Scientist: The target is a DUF4326 domain-containing protein from Rhodobacterales: MSPKRIQMTRQKPWRHEHPDAVIVARPSKWGNPFKIGAARCSRRGGTYLEERVKDAETAVRFFRDMLSYQKRPYPSQEEIAAELRGRDLACWCPLDQPCHADVLLELANRDA

The starting nanobody, numbered sequentially like the target, is: QVQLVESGGGLVQAGDSLRLSCAASGLTDSIFWMGWFRQAPGREREFVASIFLGSGNTYGTDSVKGRFAISRDNAKNTMYLQMNSLKPEDTAVYYCAALGLSPGLEITDYWGQGTQVTVSS

Computed backbone of the complex, before any changes:
């Protein structure tokens, strides 16, 4: 069975079906720092990127771009592989929308 | 702990070109993004263009698309904004900015002091 993304919801006890899934939503260290948000004129920490992150596709694209920088304070490729390989990943994102969990699945389970 | 210094601003005529530079120094290890903003008198500061330092992917606001190009040198700590076909509407103070990722998944911004670009008609 291939590892997959799991949608968390408050209305359904998703953990019953996926007890071993790893939560990758904020505030976990596996979260996506690029939040989808309404346009704001705030200038505090990351706000300019939030104003540009208009949808899930953009949030995931920015997440992937950030991960290409080796000196980021986000878990390393070695940590991603060691902790996430073979595991289902749980996030709030609807399954029909892009999610950074899909990037983590790709990176954790690639051959090499 | 991160310092950004802009240069290259000036007074030019409509249709001219200018190249802005932004040199980053200090503890730059966590910086993953650099960009340009501008602020005209009486207006809010607005995003112009940006570059992700790892991928090299660039993004630009619609009003400058095709006229401005953002780039970075091989040293990775200096960013450029090539501004072509300048219009009086491009008159503003141009600010360099950089974003770093802090512990706890917080994004921290750093700002330069700005360089004036004035385009006369």
């Amino acid at each position: 069975m291939s590892p997959k993304r799991i949608q968390m919801t408050r209305q359904k006890p998703w953990r019953h079906e996926h007890p071993d899934a790893v939560i990758v939503a904020r505030p976990s260290k596996w979260g996506n720092p690029f939040k989808i948000g309404a346009a704001r004129c705030s200038r505090r920490g990351g706000t300019y990127l939030e104003e540009r992150v208009k949808d899930a596709e953009t949030a995931v694209r920015f997440f992937r771009d950030m991960l290409s920088y080796q000196k980021r304070p986000y878990p390393s490729q070695e940590e991603i592989a060691a902790e996430l390989r073979g595991r289902d990943l749980a996030c709030w994102c609807p399954l029909d929308q892009p999610c950074h969990a899909d990037v983590l699945l790709e990176l954790a389970n690639r051959d090499a | 702990q991160v310092q950004l210094v802009e240069s290259g601003g000036g007074l030019v005529q409509a249709g001219d070109s200018l190249r802005l530079s932004c040199a980053a120094s200090g503890l730059t290890d966590s910086i993953f993004w650099m960009g340009w903003f501008r602020q005209a008198p009486g207006r809010e500061r607005e995003f112009v263009a940006s570059i992700f330092l790892g991928s090299g992917n660039t993004y630009g606001t619609d009003s400058v698309k095709g006229r401005f190009a953002i780039s970075r040198d091989n040293a990775k700590n200096t960013m450029y904004l090539q501004m072509n076909s300048l219009k009086p509407e491009d008159t503003a103070v141009y600010y360099c900015a950089a974003l770093g990722l802090s512990p706890g998944l917080e994004i921290t911004d750093y700002w330069g002091q700005g360089t004036q670009v004035t385009v006369s008609s």

Colleague: Every structure and effect here comes from computer prediction, with nothing measured in a lab.

Scientist: Does the binder hold on better with glutamate in place of Asp29 in CDR1 and lysine in place of Asp109 in CDR3?

Colleague: No, it is predicted to bind worse. Position 29 still only grazes the target's Tyr69 and Lys71. Lys109 settles against target Thr47 without finding an acidic partner, and two framework contacts disappear: binder Phe47 with target Arg52, and binder Trp111 with target Tyr48.

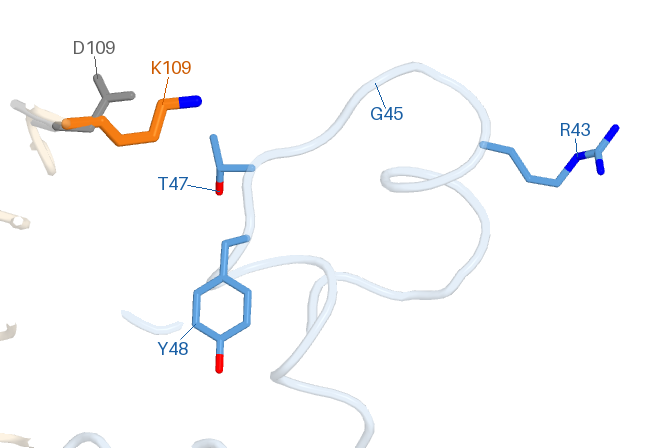
Lysine in place of Asp109 near target Arg43, Thr47 and Tyr48, with the old side chain gray, the new one orange and the target blue. The close-ups each come from a single predicted structure, whose polar contacts are dashed; only those that persist from model to model count as bonds in the text.

Scientist: What do leucine in place of Asn57 in CDR2 and proline in place of Leu101 in CDR3 do to the starting complex?

Colleague: They weaken it greatly in the prediction, leaving no reliable binding mode. Asn57 hydrogen-bonds to the target's Asp65, which leucine's side chain cannot do. Leu101 rests on the target's Pro33, Met66 and Pro73, and proline would shorten that reach and constrain the loop. Either could be responsible.

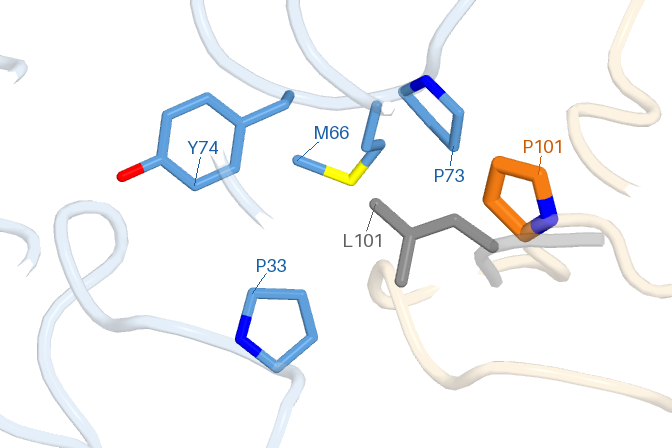
Proline in place of Leu101, overlaid on the earlier pose beside target Pro33, Met66, Pro73 and Tyr74.

Scientist: What's the outcome of glutamate in place of Asp29 and lysine in place of Asp109 again, now with arginine in place of Trp33 in CDR1?

Colleague: A large predicted improvement, making this the best design so far. Trp33 lay against the target's Leu49, whereas Arg33 forms a salt bridge with its Glu51. The binder shifts, bringing Lys109 to target Tyr48 and into a salt bridge with Glu50, while binder Glu29 meets target Lys71. Only Arg33 separates this from the first candidate, so it makes the difference, probably by anchoring the binder at that acidic pair.

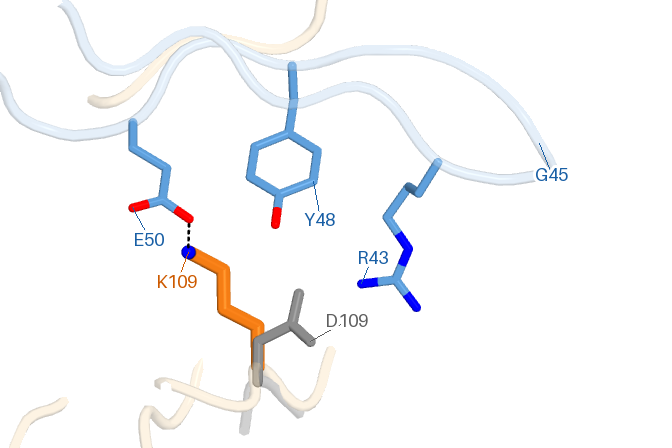
Lysine in place of Asp109, with target Arg43, Tyr48 and Glu50.

Scientist: Carrying those three forward, characterise phenylalanine in place of Tyr59 in CDR2, with isoleucine in place of Leu101 and tyrosine in place of Leu105 in CDR3.

Colleague: Severely impaired predicted binding, and the placement becomes uncertain. Phenylalanine lacks the hydroxyl that Tyr59 offers the target's Asp65. Both leucines touch the target's Pro33 and Tyr74, where a differently branched chain or a large ring may fit poorly.

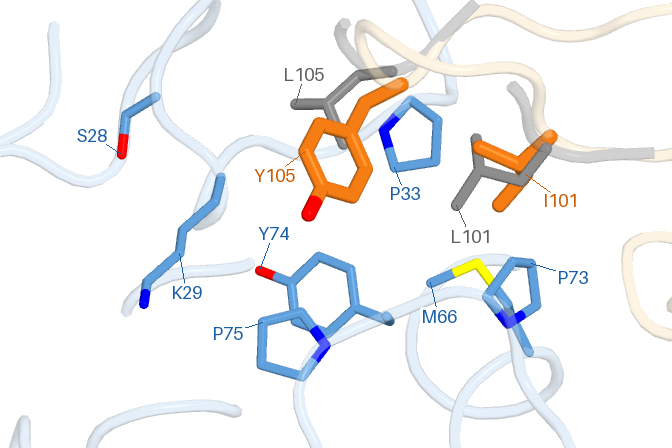
Tyrosine in place of Leu105 and isoleucine in place of Leu101, near target Pro33, Met66, Pro73 and Tyr74.

Scientist: Would tyrosine in place of Glu29 and lysine in place of Ser30, both in CDR1, plus phenylalanine in place of Leu101 make it worse or better?

Colleague: Much worse, by prediction. Positions 29 and 30 lose their contacts with the target's Lys71 and Pro73, and Lys30 may be unwelcome near that basic loop. Phe101 keeps target Pro33 and Pro73 but trades Tyr74 for Met66, while binder Leu105 loses some packing.

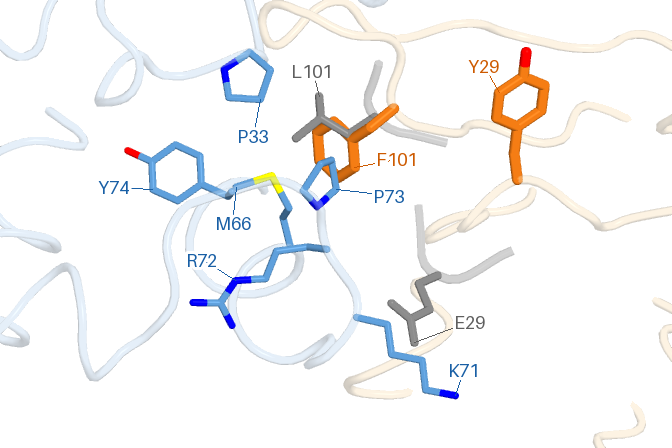
Phenylalanine in place of Leu101 and tyrosine in place of Glu29, near target Pro33, Met66, Lys71 and Pro73.

Scientist: How would alanine in place of Gly100 and glutamate in place of Thr108, both in CDR3, change the interaction?

Colleague: They are predicted to strengthen it, and both join the best design so far. Neither position touches the target consistently, before or after, so contacts don't explain the gain. Alanine might steady the loop by restricting its backbone, but that is a guess.

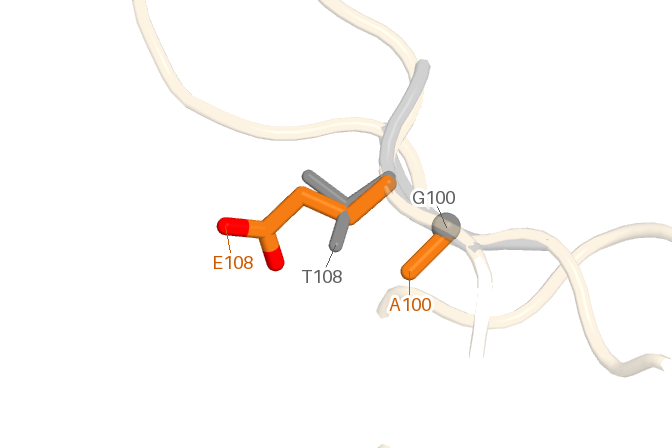
Glutamate in place of Thr108 and alanine in place of Gly100, with no target residue close enough to draw.

Scientist: Building on that, does binding improve with glutamine in place of Ser30, methionine in place of Arg33 and tryptophan in place of Phe52 in CDR2?

Colleague: No, predicted binding falls sharply. Gln30 remains peripheral, and Trp52 adds the target's Phe34 to its existing neighbours Phe62, Asp65 and Met66. But Met33 gives up the Glu51 salt bridge for target Leu49. The binder moves, and its framework Glu44 loses target Arg40 and Thr47. The missing charge at 33 is a plausible cause.

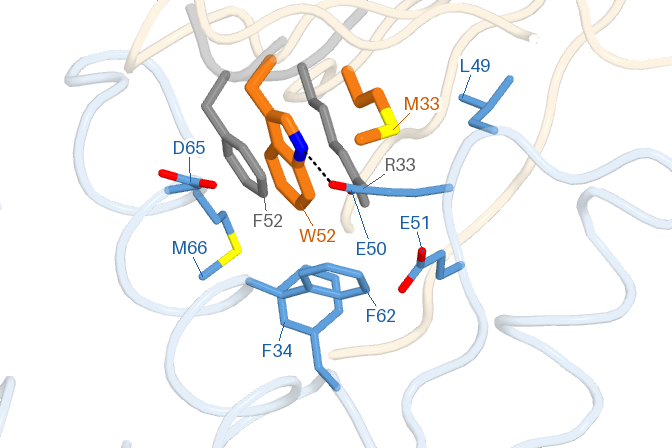
Tryptophan in place of Phe52 and methionine in place of Arg33, near target Phe34, Leu49, Glu51 and Phe62.

Scientist: What do glutamate in place of Arg33 and leucine in place of Gly54 in CDR2 do to the complex?

Colleague: They are expected to weaken it considerably. Glu33 pairs with the target's Arg52 instead of Glu51, and Leu54 presses against target Ser68 and Tyr69, which glycine only skimmed. Yet binder Arg45 loses its backbone hydrogen bond with target Leu49. A negative charge near the target's two glutamates may disturb the alignment despite its new partner.

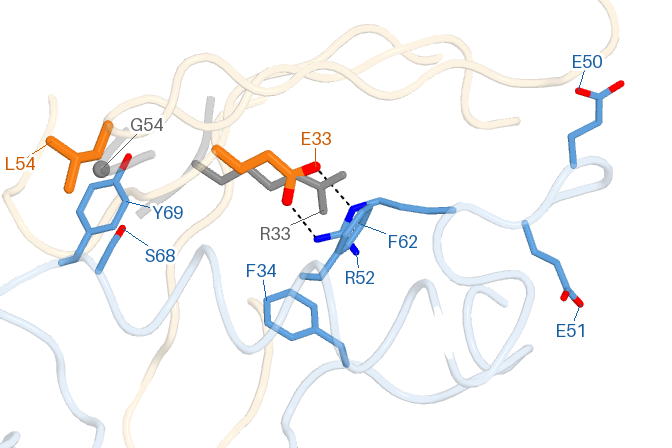
Glutamate in place of Arg33 and leucine in place of Gly54, near target Glu51, Arg52, Ser68 and Tyr69.

Scientist: What's the outcome of isoleucine in place of Leu53 and proline in place of Ser55, both in CDR2?

Colleague: A predicted reduction. Ile53 keeps leucine's contact with the target's Tyr69. Ser55, however, hydrogen-bonds to target Asp65 and, through its backbone, to Ser68. Proline merely touches both, and with neither a hydroxyl nor a backbone NH it looks the likelier cause.

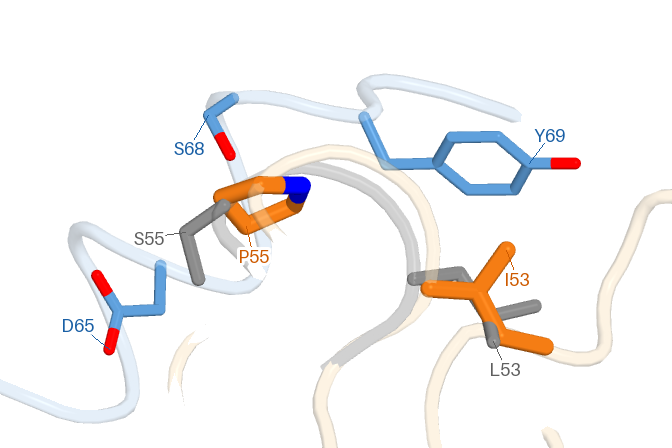
Proline in place of Ser55 and isoleucine in place of Leu53, beside target Asp65, Ser68 and Tyr69.

Scientist: Characterise asparagine in place of Ser30, lysine in place of Leu53 and arginine in place of Lys109.

Colleague: Heavily impaired binding in the model. Asn30 hardly reaches the target, and Lys53 adds a hydrogen bond to its Tyr69. Arg109 keeps the positive charge but loses lysine's salt bridge to target Glu50 and hydrogen bond to Tyr48. The binder shifts and sheds framework contacts, though no single swap can be blamed.

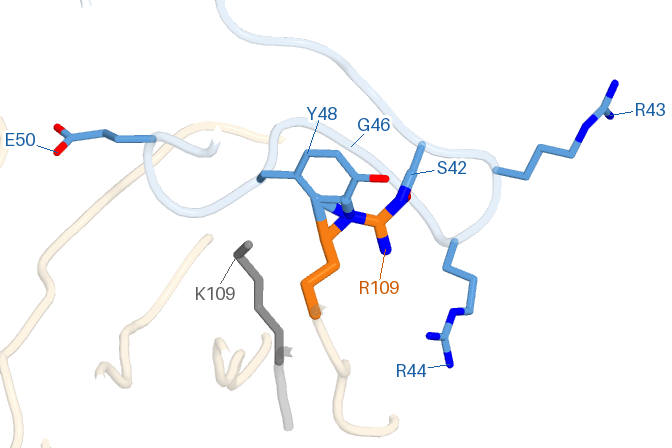
Arginine in place of Lys109, with target Arg43, Tyr48 and Glu50.

Scientist: Would glycine in place of Ser50 in CDR2, asparagine in place of Phe52 and serine in place of Leu105 be worse or better?

Colleague: Far worse, as predicted, with no trustworthy arrangement. Ser50 only brushes the target's Glu51, but Phe52 covers its Phe62 and Met66, and Leu105 its Pro33 and Tyr74. Small polar replacements would presumably leave both nonpolar patches poorly covered.

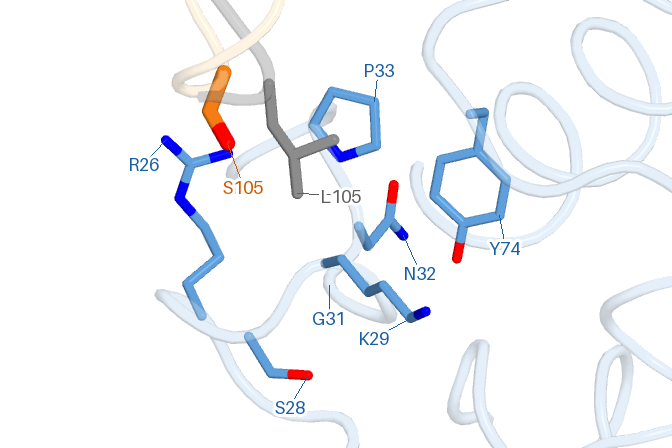
Serine in place of Leu105, overlaid on the earlier pose near target Arg26, Gly31, Pro33 and Tyr74.

Scientist: How would asparagine in place of Ser55 and threonine in place of Leu101 change the interaction?

Colleague: They would weaken it greatly, according to a prediction that cannot settle on a placement. Asparagine may be too long to reproduce serine's bond to the target's Asp65. Threonine is shorter and more polar than Leu101, which spans the target's Pro33, Met66, Pro73 and Tyr74.

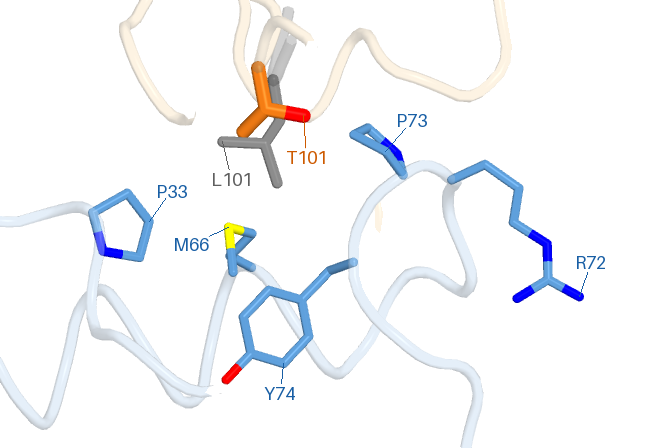
Threonine in place of Leu101, overlaid on the earlier pose near target Pro33, Met66, Pro73 and Tyr74.

Scientist: Does it bind better with aspartate in place of Glu29, isoleucine in place of Leu53 and alanine in place of Lys109?

Colleague: No, predicted binding stays about the same, so the swaps aren't kept. Asp29 still meets the target's Lys71, and Ile53 its Tyr69. Ala109 touches target Tyr48 but loses the hydrogen bond there and the salt bridge to Glu50. Those bonds therefore seem dispensable, and the tolerance of Ile53 points again to Pro55 in the earlier pairing.

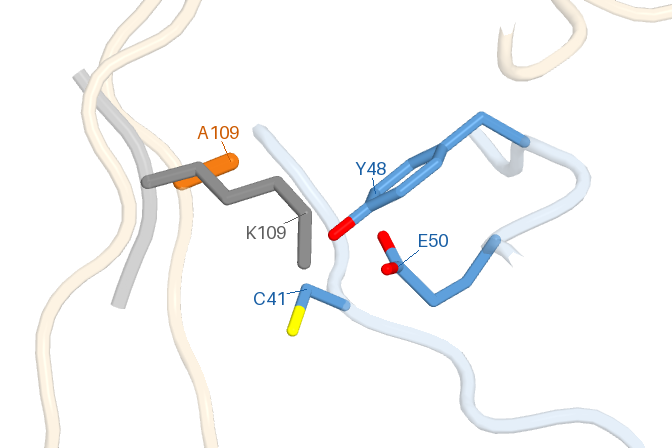
Alanine in place of Lys109, with target Cys41, Tyr48 and Glu50.

Scientist: What do valine in place of Phe32 in CDR1, phenylalanine in place of Gly54 and histidine in place of Asn57 do?

Colleague: They greatly weaken the modelled complex, and its geometry becomes unreliable. Valine probably cannot reach the target's Phe34 and Met66 as Phe32 does. A ring at 54 could crowd target Ser68 and Tyr69, and histidine may miss asparagine's hydrogen bond to Asp65.

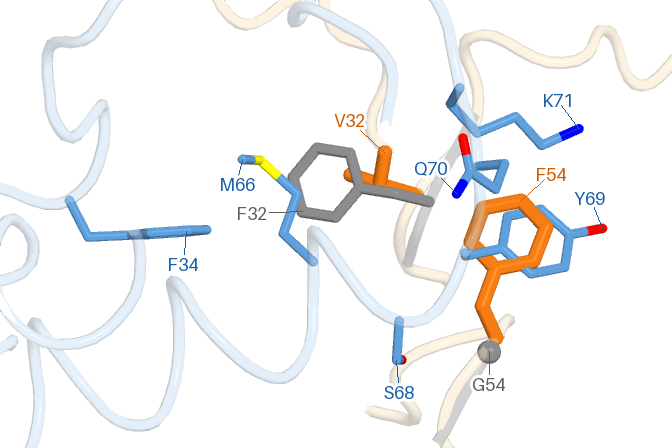
Phenylalanine in place of Gly54 and valine in place of Phe32, overlaid on the earlier pose near target Phe34, Met66, Ser68 and Tyr69.

Scientist: What's the outcome of tryptophan in place of Ser50 and methionine in place of Leu53?

Colleague: A steep predicted reduction, without a dependable docking position. Methionine is a modest change for a leucine lying against the target's Tyr69. I suspect the tryptophan more, since it puts a bulky ring where a small serine sits near target Glu51, the partner of binder Arg33.

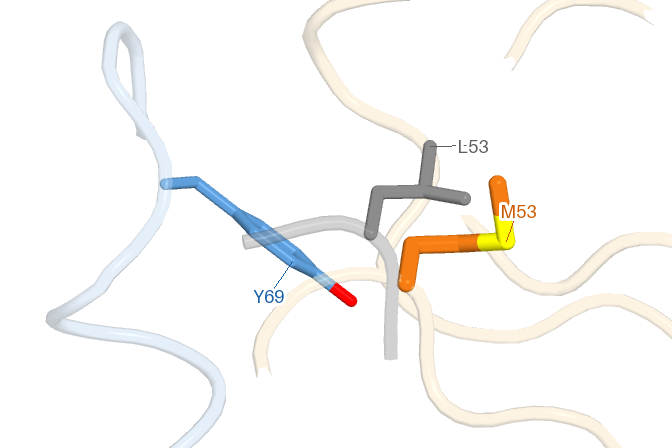
Methionine in place of Leu53, beside target Tyr69.

Scientist: Characterise aspartate in place of Ser30, arginine in place of Gly54 and proline in place of Gly104 in CDR3.

Colleague: Badly impaired predicted binding, with no clear placement. The original residues only skim the target, at Arg72, Ser68 and Tyr69, and Arg26 respectively, so lost contacts explain little. The glycines may allow backbone shapes that their replacements resist.

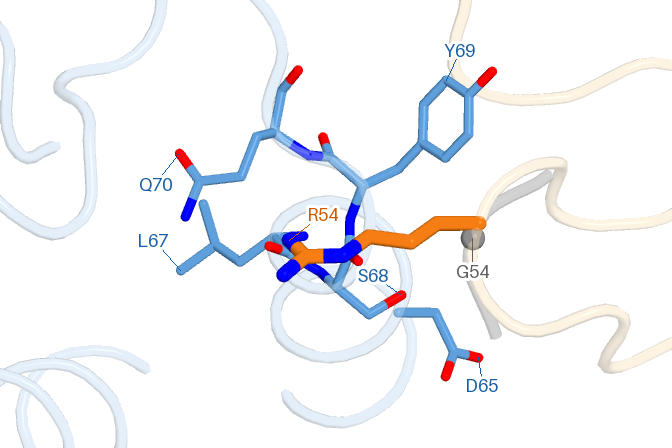
Arginine in place of Gly54, overlaid on the earlier pose near target Asp65, Ser68 and Tyr69.

Scientist: Would leucine in place of Ser30, arginine in place of Gly54 and glutamate in place of Ser102 in CDR3 be worse or better?

Colleague: The prediction is much worse, despite new contacts. Leu30 reaches the target's Pro73, which Glu102, like serine, only grazes. Arg54 forms hydrogen bonds with target Ser68 and Tyr69. Meanwhile, binder Phe37 loses target Tyr48, and binder Glu44 loses Arg40 and Thr47. Added bulk at one edge may loosen the other.

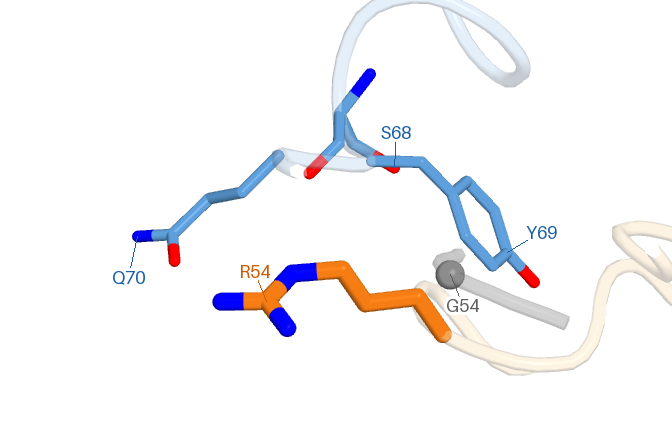
Arginine in place of Gly54, with target Ser68, Tyr69 and Gln70.

Scientist: How would serine in place of Leu105 and tryptophan in place of Glu106 in CDR3 change the interaction?

Colleague: They are predicted to weaken it. Ser105 hydrogen-bonds to the target backbone at Ser28, Lys29 and Gly31, but loses leucine's packing against Pro33 and Tyr74. Trp106 leans on target Arg26, where glutamate made a salt bridge. The new contacts apparently don't repay those losses.

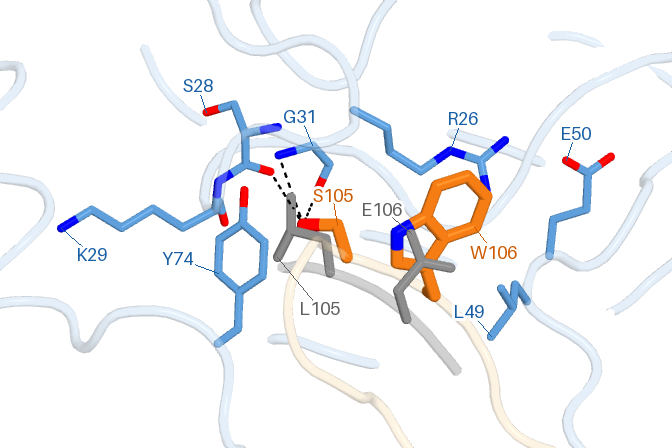
Serine in place of Leu105 and tryptophan in place of Glu106, near target Arg26, Ser28, Gly31 and Tyr74.

Scientist: Does it bind better with aspartate in place of Glu29 and threonine in place of Gly104?

Colleague: No, predicted binding hardly changes, and neither is kept. Asp29 preserves the contact with the target's Lys71, suggesting either acid serves. Thr104 loses only a faint touch on target Arg26, though binder Leu105 slips off Pro33. Position 104 evidently doesn't require glycine.

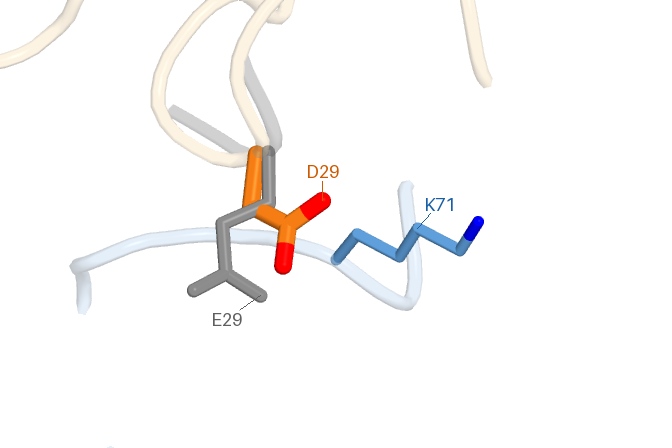
Aspartate in place of Glu29, beside target Lys71.

Scientist: Which design comes out best overall?

Colleague: The one carrying Glu29, Arg33, Ala100, Glu108 and Lys109. It is predicted to bind far better than the start, with moderate confidence in its interface: QVQLVESGGGLVQAGDSLRLSCAASGLTESIFRMGWFRQAPGREREFVASIFLGSGNTYGTDSVKGRFAISRDNAKNTMYLQMNSLKPEDTAVYYCAALALSPGLEIEKYWGQGTQVTVSS

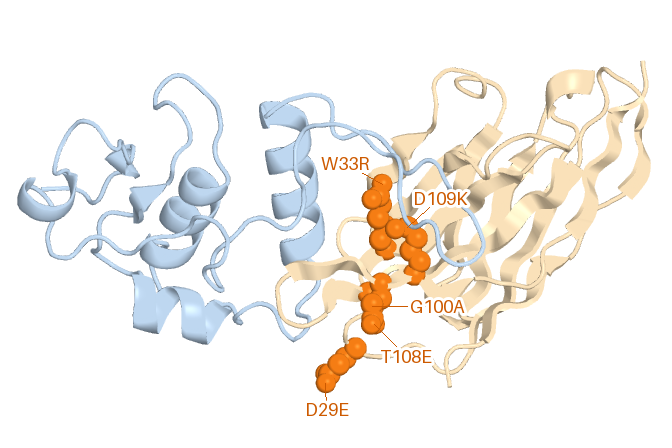
The whole final complex, with the target pale blue, the binder pale orange and side chains that differ from the start as orange spheres.

Scientist: So what does this target want from a binder?

Colleague: The predictions most clearly favor arginine at binder position 33, facing the target's Glu51. Lys109 pairs with neighbouring Glu50 but appears optional, and either acid suits position 29. Binder Glu106 complements target Arg26, while the framework holds the target's loop from Arg40 to Glu51. Ala100 and Glu108 help as a pair, for unclear reasons.

They also favor keeping the binder's nonpolar core: Phe32 and Phe52 against target Met66 and nearby phenylalanines, Leu101 and Leu105 around target Pro33 and Tyr74, and leucine or isoleucine at 53 against target Tyr69. The target's Asp65 suits hydrogen-bond donors, supplied by binder Ser55, Asn57 and Tyr59.

They disfavor removing the positive charge at 33, proline at 55 or 101, and larger side chains at 30, 50 and 54, although these swaps always come with others, so individual blame is uncertain. Extra local contacts repeatedly fail to help when the framework loses its hold.